# A nanobody against a Bifidobacterium toxin

A proline sits at the start of a short helix in this target, a toxin from Bifidobacterium (the sequence may be just one domain of it). Around its rigid ring lie a serine, phenylalanines and several arginines, and the binder, a 118-residue nanobody, is modelled against this patch. Every structure here, and every effect on binding, is predicted by computation rather than measured.

Target sequence: MRFAPSAFRHGYTRQEAIYAIAHSVGDDQQGDDPEVRIYVGHPRAGSLDDDWLEVGCRERTHEVVIFHVMRLSDNWSYLLCQDREEKS

Starting nanobody: QVQLVEYGGGSVQAGGYLRLSCVASGSISSLKFMGWYRQAPGKERELVASIESSGSTFYADSVKGRFTISRDNAKNTVYLQMNSLKPEDTAVYYCAAELDYYGYTEYWGQGTQVTVSS

Modelled complex:
Amino acid sequence: MRFAPSAFRHGYTRQEAIYAIAHSVGDDQQGDDPEVRIYVGHPRAGSLDDDWLEVGCRERTHEVVIFHVMRLSDNWSYLLCQDREEKS
Amino acid sequence: QVQLVEYGGGSVQAGGYLRLSCVASGSISSLKFMGWYRQAPGKERELVASIESSGSTFYADSVKGRFTISRDNAKNTVYLQMNSLKPEDTAVYYCAAELDYYGYTEYWGQGTQVTVSS
């Protein structure tokens, strides 16, 4: 796992991005690009309920590159419902 | 299209100093980021420091306060001043450049070895 400089444009830390991926509540492919996946999750344990990040990863054969970390946008907010639809 | 050449690697005692430089050539007017990665044996390559075309900088937590990135636009050169070096800074250091904000187009130097002895 590697961070590109673009991942830090919005002031989020490595730890916040890693936590959001590891505890994501939803994820999806970006459009038709099979290498790019967007994860939605909290930046840390004990986050406020509305404190959501979207994290963009380029997933290549031997490397995952985190290139994008920002506050959840409307484009990806549908991912908030994914984890709440638990399989019983 | 873009070539990157690193200079300044070598061996130094713990507590010492090194300055790396990276000279960029080719189609460089559109670069968004330049910076330094490092990779120690058996570890993943990690971003150490970067400088955006705007002048904004980033530092990994492990190097904050010890390393300084700077750019000389007249020379198309990016520097990494490494102070208070520790054995855990031992790695191959790679200059890298990004053409966009999505990491889609990346250029890499060949790497330069930095070795810090205790």
């Amino acid at each position: 796992m590697r961070f590109a400089p673009s991942a830090f444009r919005h002031g989020y830390t490595r730890q916040e991005a890693i936590y959001a991926i590891a505890h994501s509540v939803g994820d999806d492919q970006q459009g038709d690009d099979p290498e790019v996946r967007i994860y939605v999750g909290h930046p840390r344990a004990g986050s406020l309920d509305d404190d959501w990040l979207e994290v963009g990863c380029r997933e290549r054969t031997h490397e995952v590159v985190i290139f994008h970390v920002m506050r959840l946008s409307d484009n990806w907010s549908y991912l908030l419902c994914q984890d709440r639809e638990e399989k019983s | 299209q873009v070539q990157l050449v690193e200079y300044g690697g070598g061996s130094v005692q713990a507590g010492g100093y090194l300055r790396l430089s990276c000279v960029a050539s080719g189609s460089i007017s559109s670069l968004k980021f330049m910076g330094w990665y490092r990779q120690a044996p058996g570890k993943e390559r990690e971003l150490v420091a970067s400088i955006e075309s705007s002048g904004s900088t980033f530092y990994a937590d492990s190097v904050k306060g010890r390393f300084t990135i700077s750019r000389d636009n007249a020379k198309n050169t990016v520097y990494l001043q490494m102070n208070s070096l520790k054995p855990e800074d031992t790695a191959v250091y790679y200059c890298a450049a990004e053409l966009d904000y999505y990491g889609y187009t990346e250029y890499w130097g060949q790497g330069t070895q930095v070795t810090v002895s205790s």

Residues are numbered sequentially along each chain, not by an antibody scheme. Mutations are always in the nanobody, and each round is compared with the current lead, initially the starting design.

## CDR2 and CDR3

Problem 1. The nanobody's Thr57, in CDR2, makes no steady contact with the target. What does Thr57→Ile do?

Solution. Predicted affinity is about the same, and the lead stands. Isoleucine makes no steady contact either, so its extra hydrophobic surface probably goes unused.

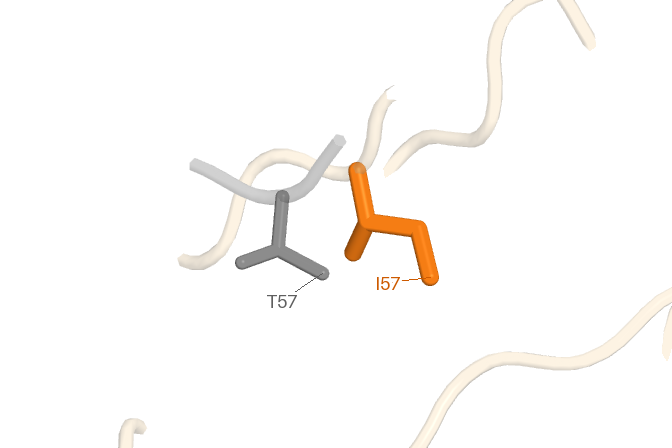
Thr57→Ile, with no target residue near enough to draw; close-ups show the old side chain in gray, the new one in orange and target residues in blue. Throughout, dashed lines are the polar contacts of just the one model drawn; the text follows the consensus of the predictions, so the two can differ.

Problem 2. In CDR3, Ala97 has no steady partner, while Tyr104 rests against the target's strand residue Arg58. How does Ala97→Ser/Tyr104→Lys fare?

Solution. It performs much like the lead in silico and is not kept. Ser97 grazes the target's Pro5, Lys104 still lies against Arg58, and the nanobody's Tyr102 picks up the target's Gln30. The separate effects of the mutations cannot be told apart.

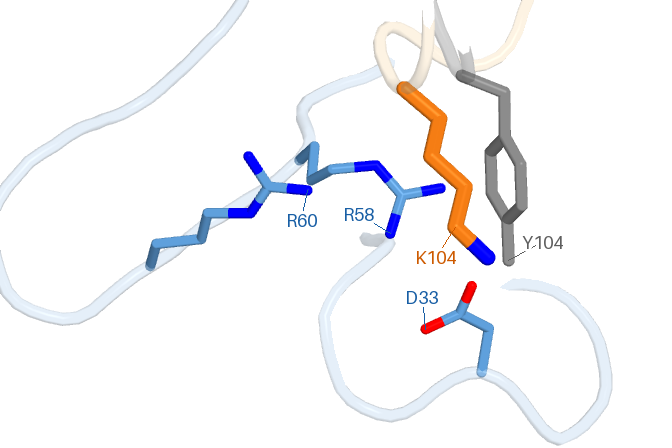
Tyr104→Lys with the target's Asp33, Arg58 and Arg60.

## Along the helix and across the strands

Problem 3. Phe33, in CDR1, covers the target's helix residues Pro5, Ser6 and Arg9. What follows from Phe33→His?

Solution. The variant is a poorer predicted binder and is dropped. It cannot be placed confidently on the target, so there are no new contacts to inspect. The smaller, more polar ring may cover the helix less well.

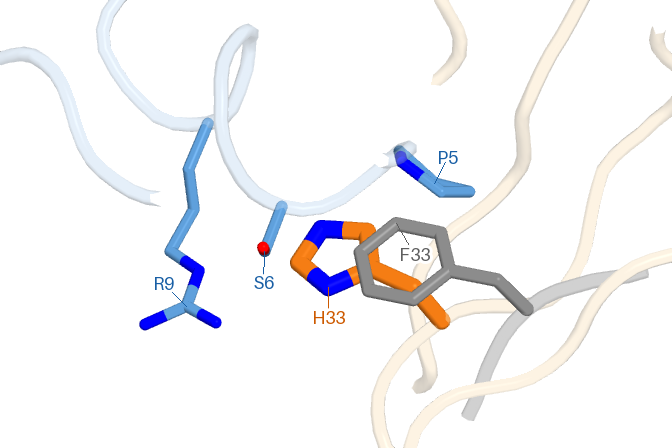
Phe33→His with the target's Pro5, Ser6 and Arg9.

Problem 4. What does Phe33→Gln do at that same helix contact?

Solution. Predicted affinity hardly moves, and the lead is unchanged. Glutamine only brushes the target's Pro5, Ser6 and Arg9, but the nanobody's Tyr37 now meets the target's Phe8, and its Glu106 meets Ala4. These gains may offset the lost ring, so polarity alone cannot explain the histidine result.

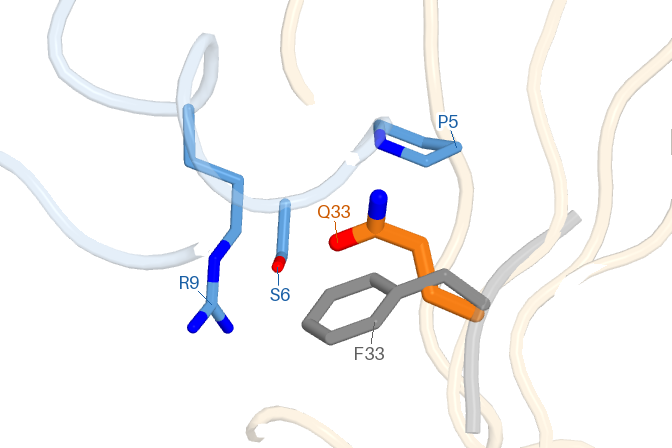
Phe33→Gln with the target's Pro5, Ser6 and Arg9, the old binder laid onto the new pose.

Problem 5. Tyr104 leans on the target's positively charged Arg58. What is the effect of Tyr104→Glu?

Solution. The two designs are level in silico, so tyrosine stays. Glutamate forms salt bridges with the target's Arg58 and Arg60 but also approaches its Glu35. Repulsion and the cost of shedding water may cancel the attraction.

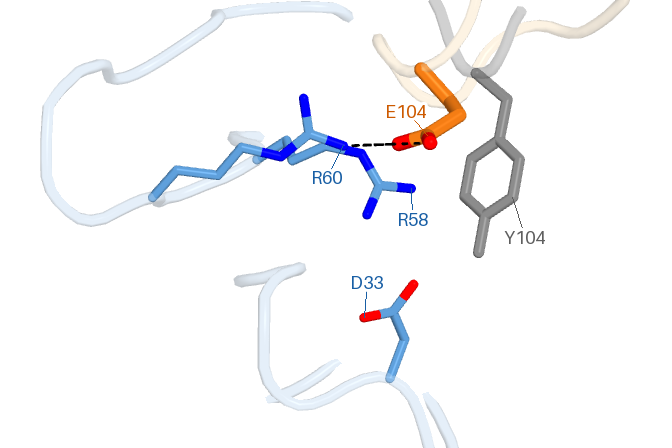
Tyr104→Glu with the target's Asp33, Arg58 and Arg60.

Problem 6. Glu98, in CDR3, lies against the target's Pro5. How does Glu98→Leu compare?

Solution. Predicted affinity decreases, and glutamate is retained. No reliable pose emerges. Although leucine might seem a natural partner for proline, the position may need glutamate's polar end.

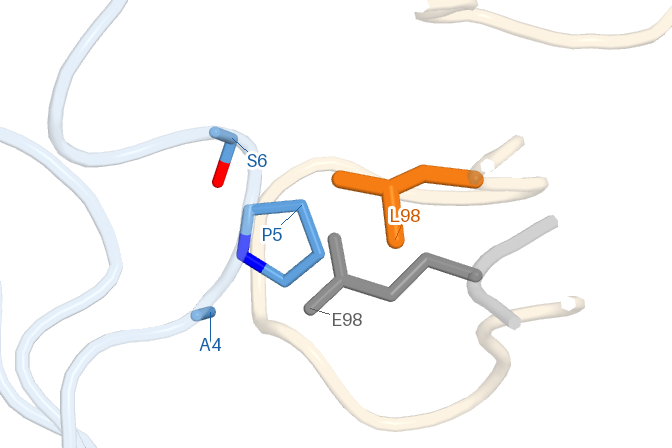
Glu98→Leu with the target's Ala4, Pro5 and Ser6.

Problem 7. Tyr102, in CDR3, hydrogen-bonds through its backbone to the target's Arg58 and lays its ring on Phe67. What happens with Tyr102→Asp?

Solution. The variant outperforms the lead in silico and replaces it. The backbone bond survives, the Phe67 contact goes, and the nanobody's Tyr37 gains the target's Phe8. A small acidic residue may suit this arginine-rich surface, though no new salt bridge appears to confirm that.

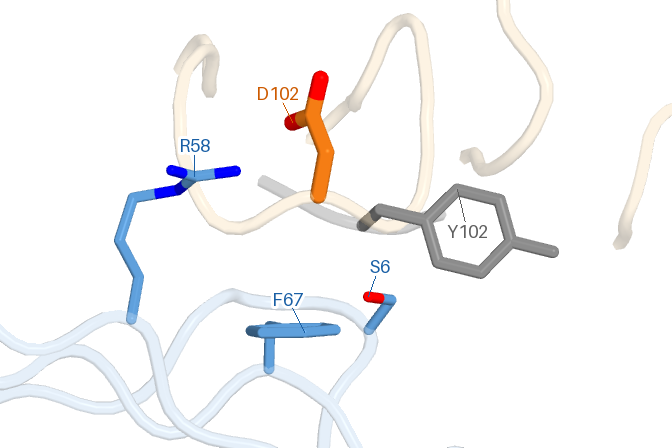
Tyr102→Asp with the target's Ser6, Arg58 and Phe67.

Problem 8. In the current lead, Glu98 touches the target's Pro5 and Ser6 and hydrogen-bonds to both the side chain and backbone of Ser6. What does Glu98→Lys do?

Solution. It is a far poorer predicted binder and is discarded. The complex has no dependable pose. Like leucine, lysine cannot accept those hydrogen bonds, and it brings positive charge to an already basic site.

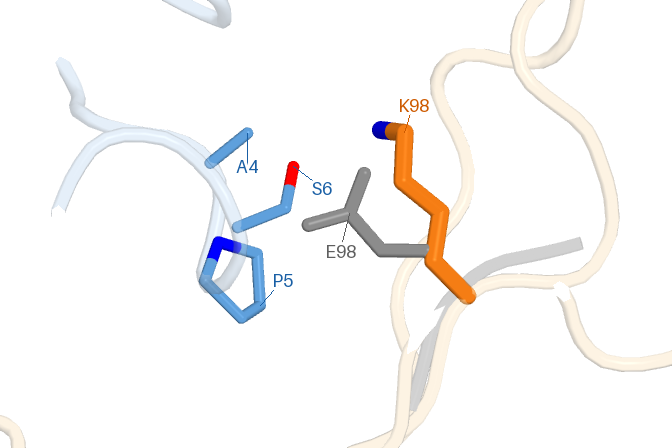
Glu98→Lys with the target's Ala4, Pro5 and Ser6, the variant laid onto the earlier design's pose.

## CDR3, from the strands to the target's N-terminus

Problem 9. With Asp102 in place, the nanobody's Tyr104 contacts the target's Arg58 and Arg60. How does Tyr104→Lys fare by itself?

Solution. Predicted affinity increases, making this the current lead. Lysine lies along Arg58, with the like charges close together, so the contacts do not explain the gain. Round 2 showed no such benefit, but it included Ser97 and lacked Asp102, so context may matter.

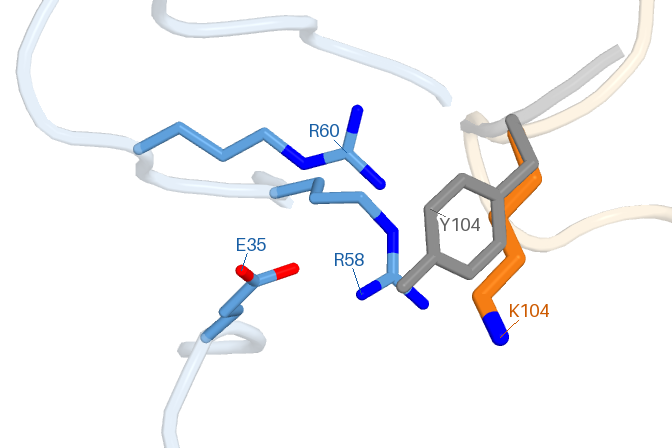
Tyr104→Lys with the target's Glu35, Arg58 and Arg60.

Problem 10. Glu106, in CDR3, forms a salt bridge with the target's loop residue Arg2 and touches Pro5. What comes of Glu106→Ser?

Solution. This variant underperforms in silico and is set aside. Serine keeps the Pro5 contact but loses Arg2, probably giving up a useful interaction with nothing in return.

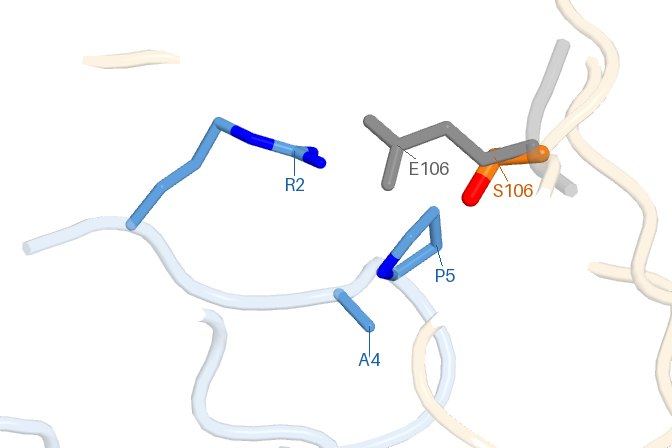
Glu106→Ser with the target's Arg2, Ala4 and Pro5.

Problem 11. Tyr101, also in CDR3, rests on the target's Ser6 and Arg9, while Glu106 pairs with Arg2 and touches Pro5. What does Tyr101→Phe/Glu106→Trp do?

Solution. The result is a better predicted binder, and both mutations are carried forward. Phe101 keeps tyrosine's contacts. Trp106 gives up the salt bridge but spreads over the target's Arg2, Ala4, Pro5 and Val65. Broad packing could plausibly replace a charge pair, but neither mutation is tested alone, so the credit stays with both together.

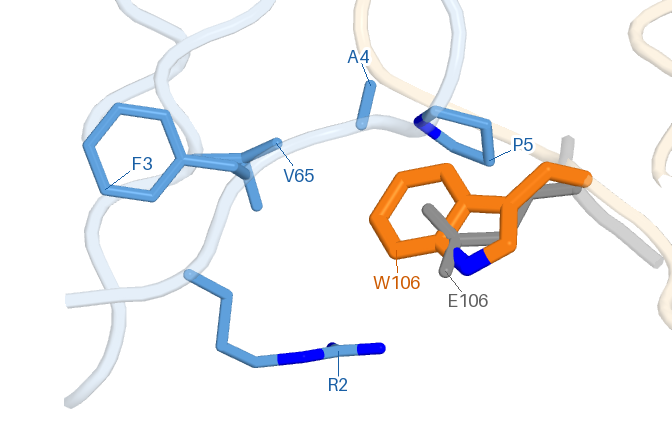
Glu106→Trp with the target's Arg2, Phe3, Ala4, Pro5 and Val65.

## CDR3 at the start of the helix

Problem 12. Ala96, at the base of CDR3, touches the target's Pro5. What is the effect of Ala96→Val?

Solution. Predicted affinity rises, and the valine variant becomes the current lead. Its partner is still Pro5, and the slightly larger side chain probably fits more snugly against the ring.

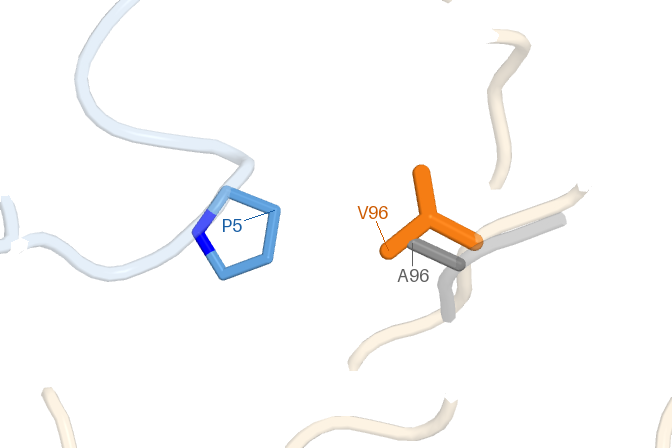
Ala96→Val with the target's Pro5.

Problem 13. Val96 now sits against the target's Pro5. How does Val96→Tyr compare?

Solution. It underperforms by a wide margin in silico, so valine remains. Tyrosine still touches Pro5, but the nanobody's Phe33 loses that proline, and its Glu52 loses a salt bridge to the target's Arg9. The nanobody's Phe101 moves from the target's Ser6 toward Phe67 and His68. The bulky ring seems to push the interface out of register.

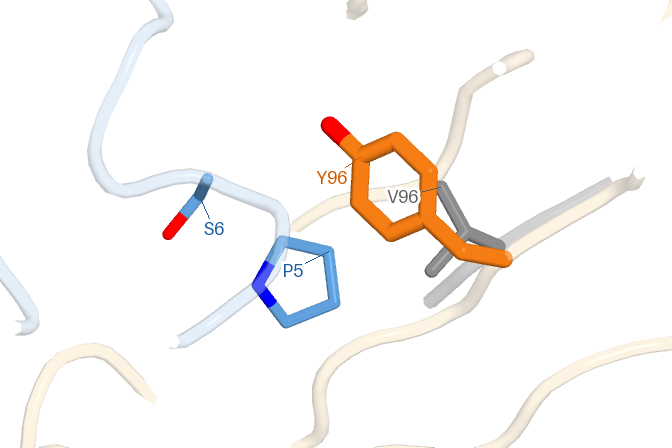
Val96→Tyr with the target's Pro5 and Ser6.

Problem 14. Glu98 still touches and hydrogen-bonds to the target's Ser6. What happens with Glu98→His?

Solution. Predicted affinity decreases sharply, and the mutation is rejected. Again, no trustworthy pose is found. Histidine can form hydrogen bonds, but it probably cannot match the geometry and charge of a carboxylate at the start of a helix.

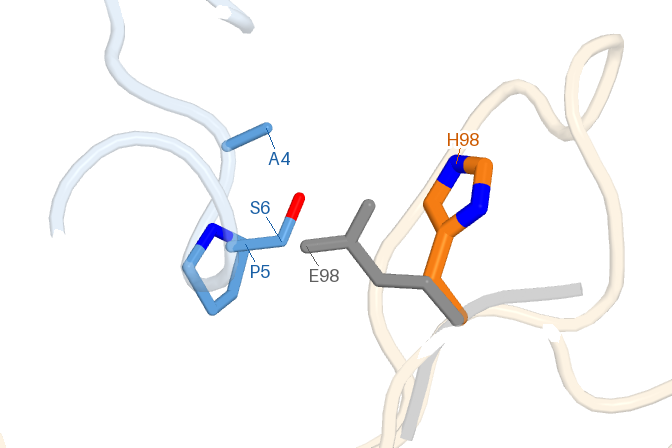
Glu98→His with the target's Ala4, Pro5 and Ser6, the variant laid onto the earlier design's pose.

## Facing the strand arginines

Problem 15. The nanobody's Lys104 lies along the target's Arg58, positive beside positive. What does Lys104→Glu do?

Solution. The variant is about as good a predicted binder, and lysine stays. Glutamate packs against Arg58 and, as in round 5, bridges the target's Arg58 and Arg60 while nearing its Glu35. The mixed charges here may leave little net reward for either sign.

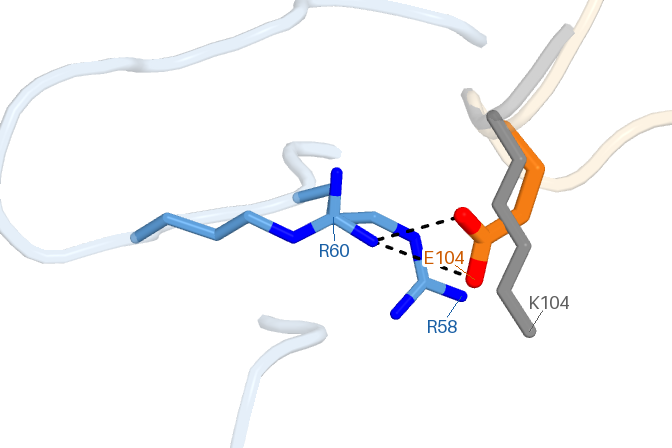
Lys104→Glu with the target's Arg58 and Arg60.

Problem 16. What about Lys104→Gln, at the same contact with the target's Arg58?

Solution. Predicted affinity is essentially unchanged, and the lead holds. Glutamine keeps the packing without the like-charge pairing. Since positive, negative and neutral side chains perform alike, charge is unlikely to explain round 9.

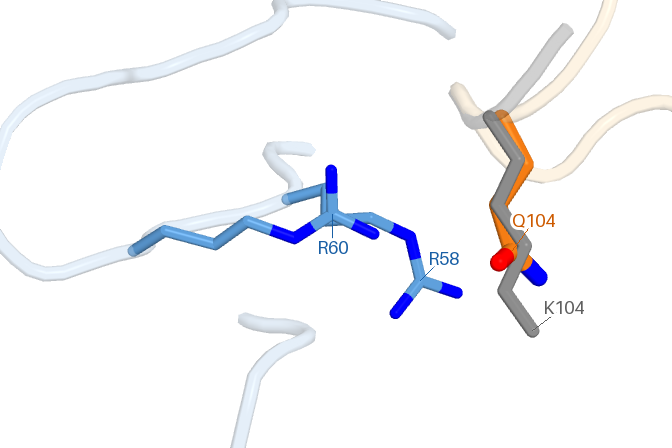
Lys104→Gln with the target's Arg58 and Arg60.

## CDR2 and CDR1 along the helix

Problem 17. The nanobody's Phe58, in CDR2, now covers the target's Arg9 and the following loop residues His10 and Gly11. How does Phe58→Tyr fare?

Solution. It matches the current lead in silico and is not adopted. Tyrosine touches the same residues, and its hydroxyl apparently adds little.

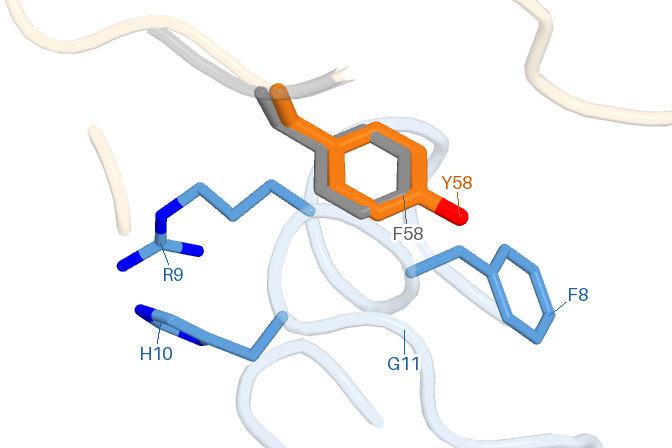
Phe58→Tyr with the target's Phe8, Arg9, His10 and Gly11.

Problem 18. Phe33 rests on the target's Pro5, Ser6 and Arg9, and the nanobody's Phe58 on Arg9, His10 and Gly11. What follows from Phe33→Asn/Phe58→Tyr?

Solution. The double mutant is a much poorer predicted binder and is dropped. Asn33 just grazes Ser6, and Tyr58 keeps Arg9 and Gly11 but not His10, while the nanobody's Tyr37 gains the target's Phe8. Because Phe58→Tyr alone was neutral, the short asparagine is the likely cause.

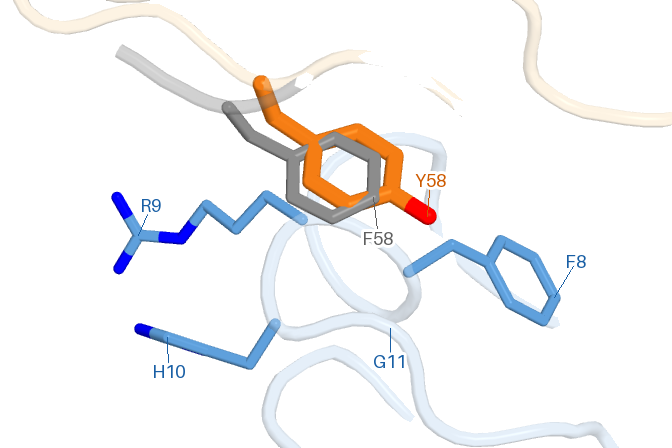
Phe58→Tyr with the target's Phe8, Arg9, His10 and Gly11.

Problem 19. What does Phe33→Ala do, where the ring meets the target's Pro5, Ser6 and Arg9?

Solution. Predicted affinity falls steeply, and phenylalanine is kept. Alanine makes no steady contact with the target. Reach may be what matters, since glutamine, which still brushed the same stretch of helix, was tolerated in the starting design.

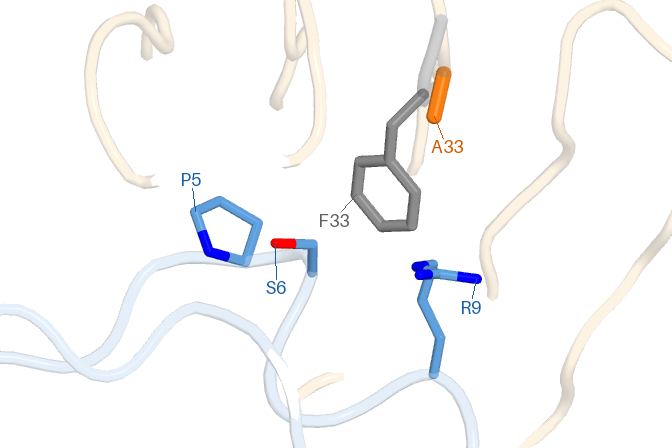
Phe33→Ala with the target's Pro5, Ser6 and Arg9.

## What this target wants

The best design is the lead from round 12, carrying Ala96→Val/Tyr101→Phe/Tyr102→Asp/Tyr104→Lys/Glu106→Trp. It is a far better predicted binder than the start, with a confidently modelled interface.

Final nanobody: QVQLVEYGGGSVQAGGYLRLSCVASGSISSLKFMGWYRQAPGKERELVASIESSGSTFYADSVKGRFTISRDNAKNTVYLQMNSLKPEDTAVYYCVAELDFDGKTWYWGQGTQVTVSS

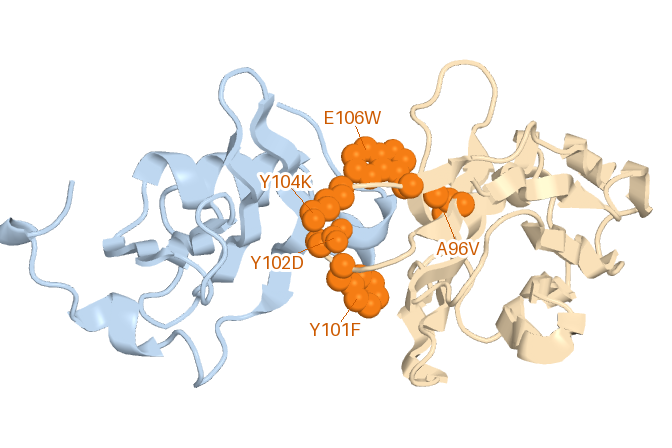
The whole final complex, with the target in pale blue, the binder in pale orange and the side chains that differ from the start as orange spheres.

The predictions favor a close hydrophobic fit around the target's Pro5, supplied by the nanobody's Phe33, Tyr37, Val96, Trp106 and Trp108. Position 33 does best with a side chain long enough to cover the helix, and position 96 with a modest branched one. At 106, a salt bridge to the target's Arg2 or broad tryptophan packing appears workable, the latter seen only alongside Phe101.

They also favor the nanobody's Glu98, which hydrogen-bonds to the target's Ser6 and tolerated no replacement tried. Its aromatic residues 58 and 101 flank the target's Arg9, and its Asp102 keeps a backbone bond to the target's Arg58. The nanobody's Glu44 and Glu52, never varied, pair with the target's Arg14 and Arg9 respectively. Position 104 accepts lysine, glutamate or glutamine, and extra salt bridges there bring no predicted gain.

The changes the predictions disfavor in the nanobody are replacing Glu98, putting histidine, asparagine or alanine at 33, shrinking 106 to serine, and crowding the target's proline with tyrosine at 96.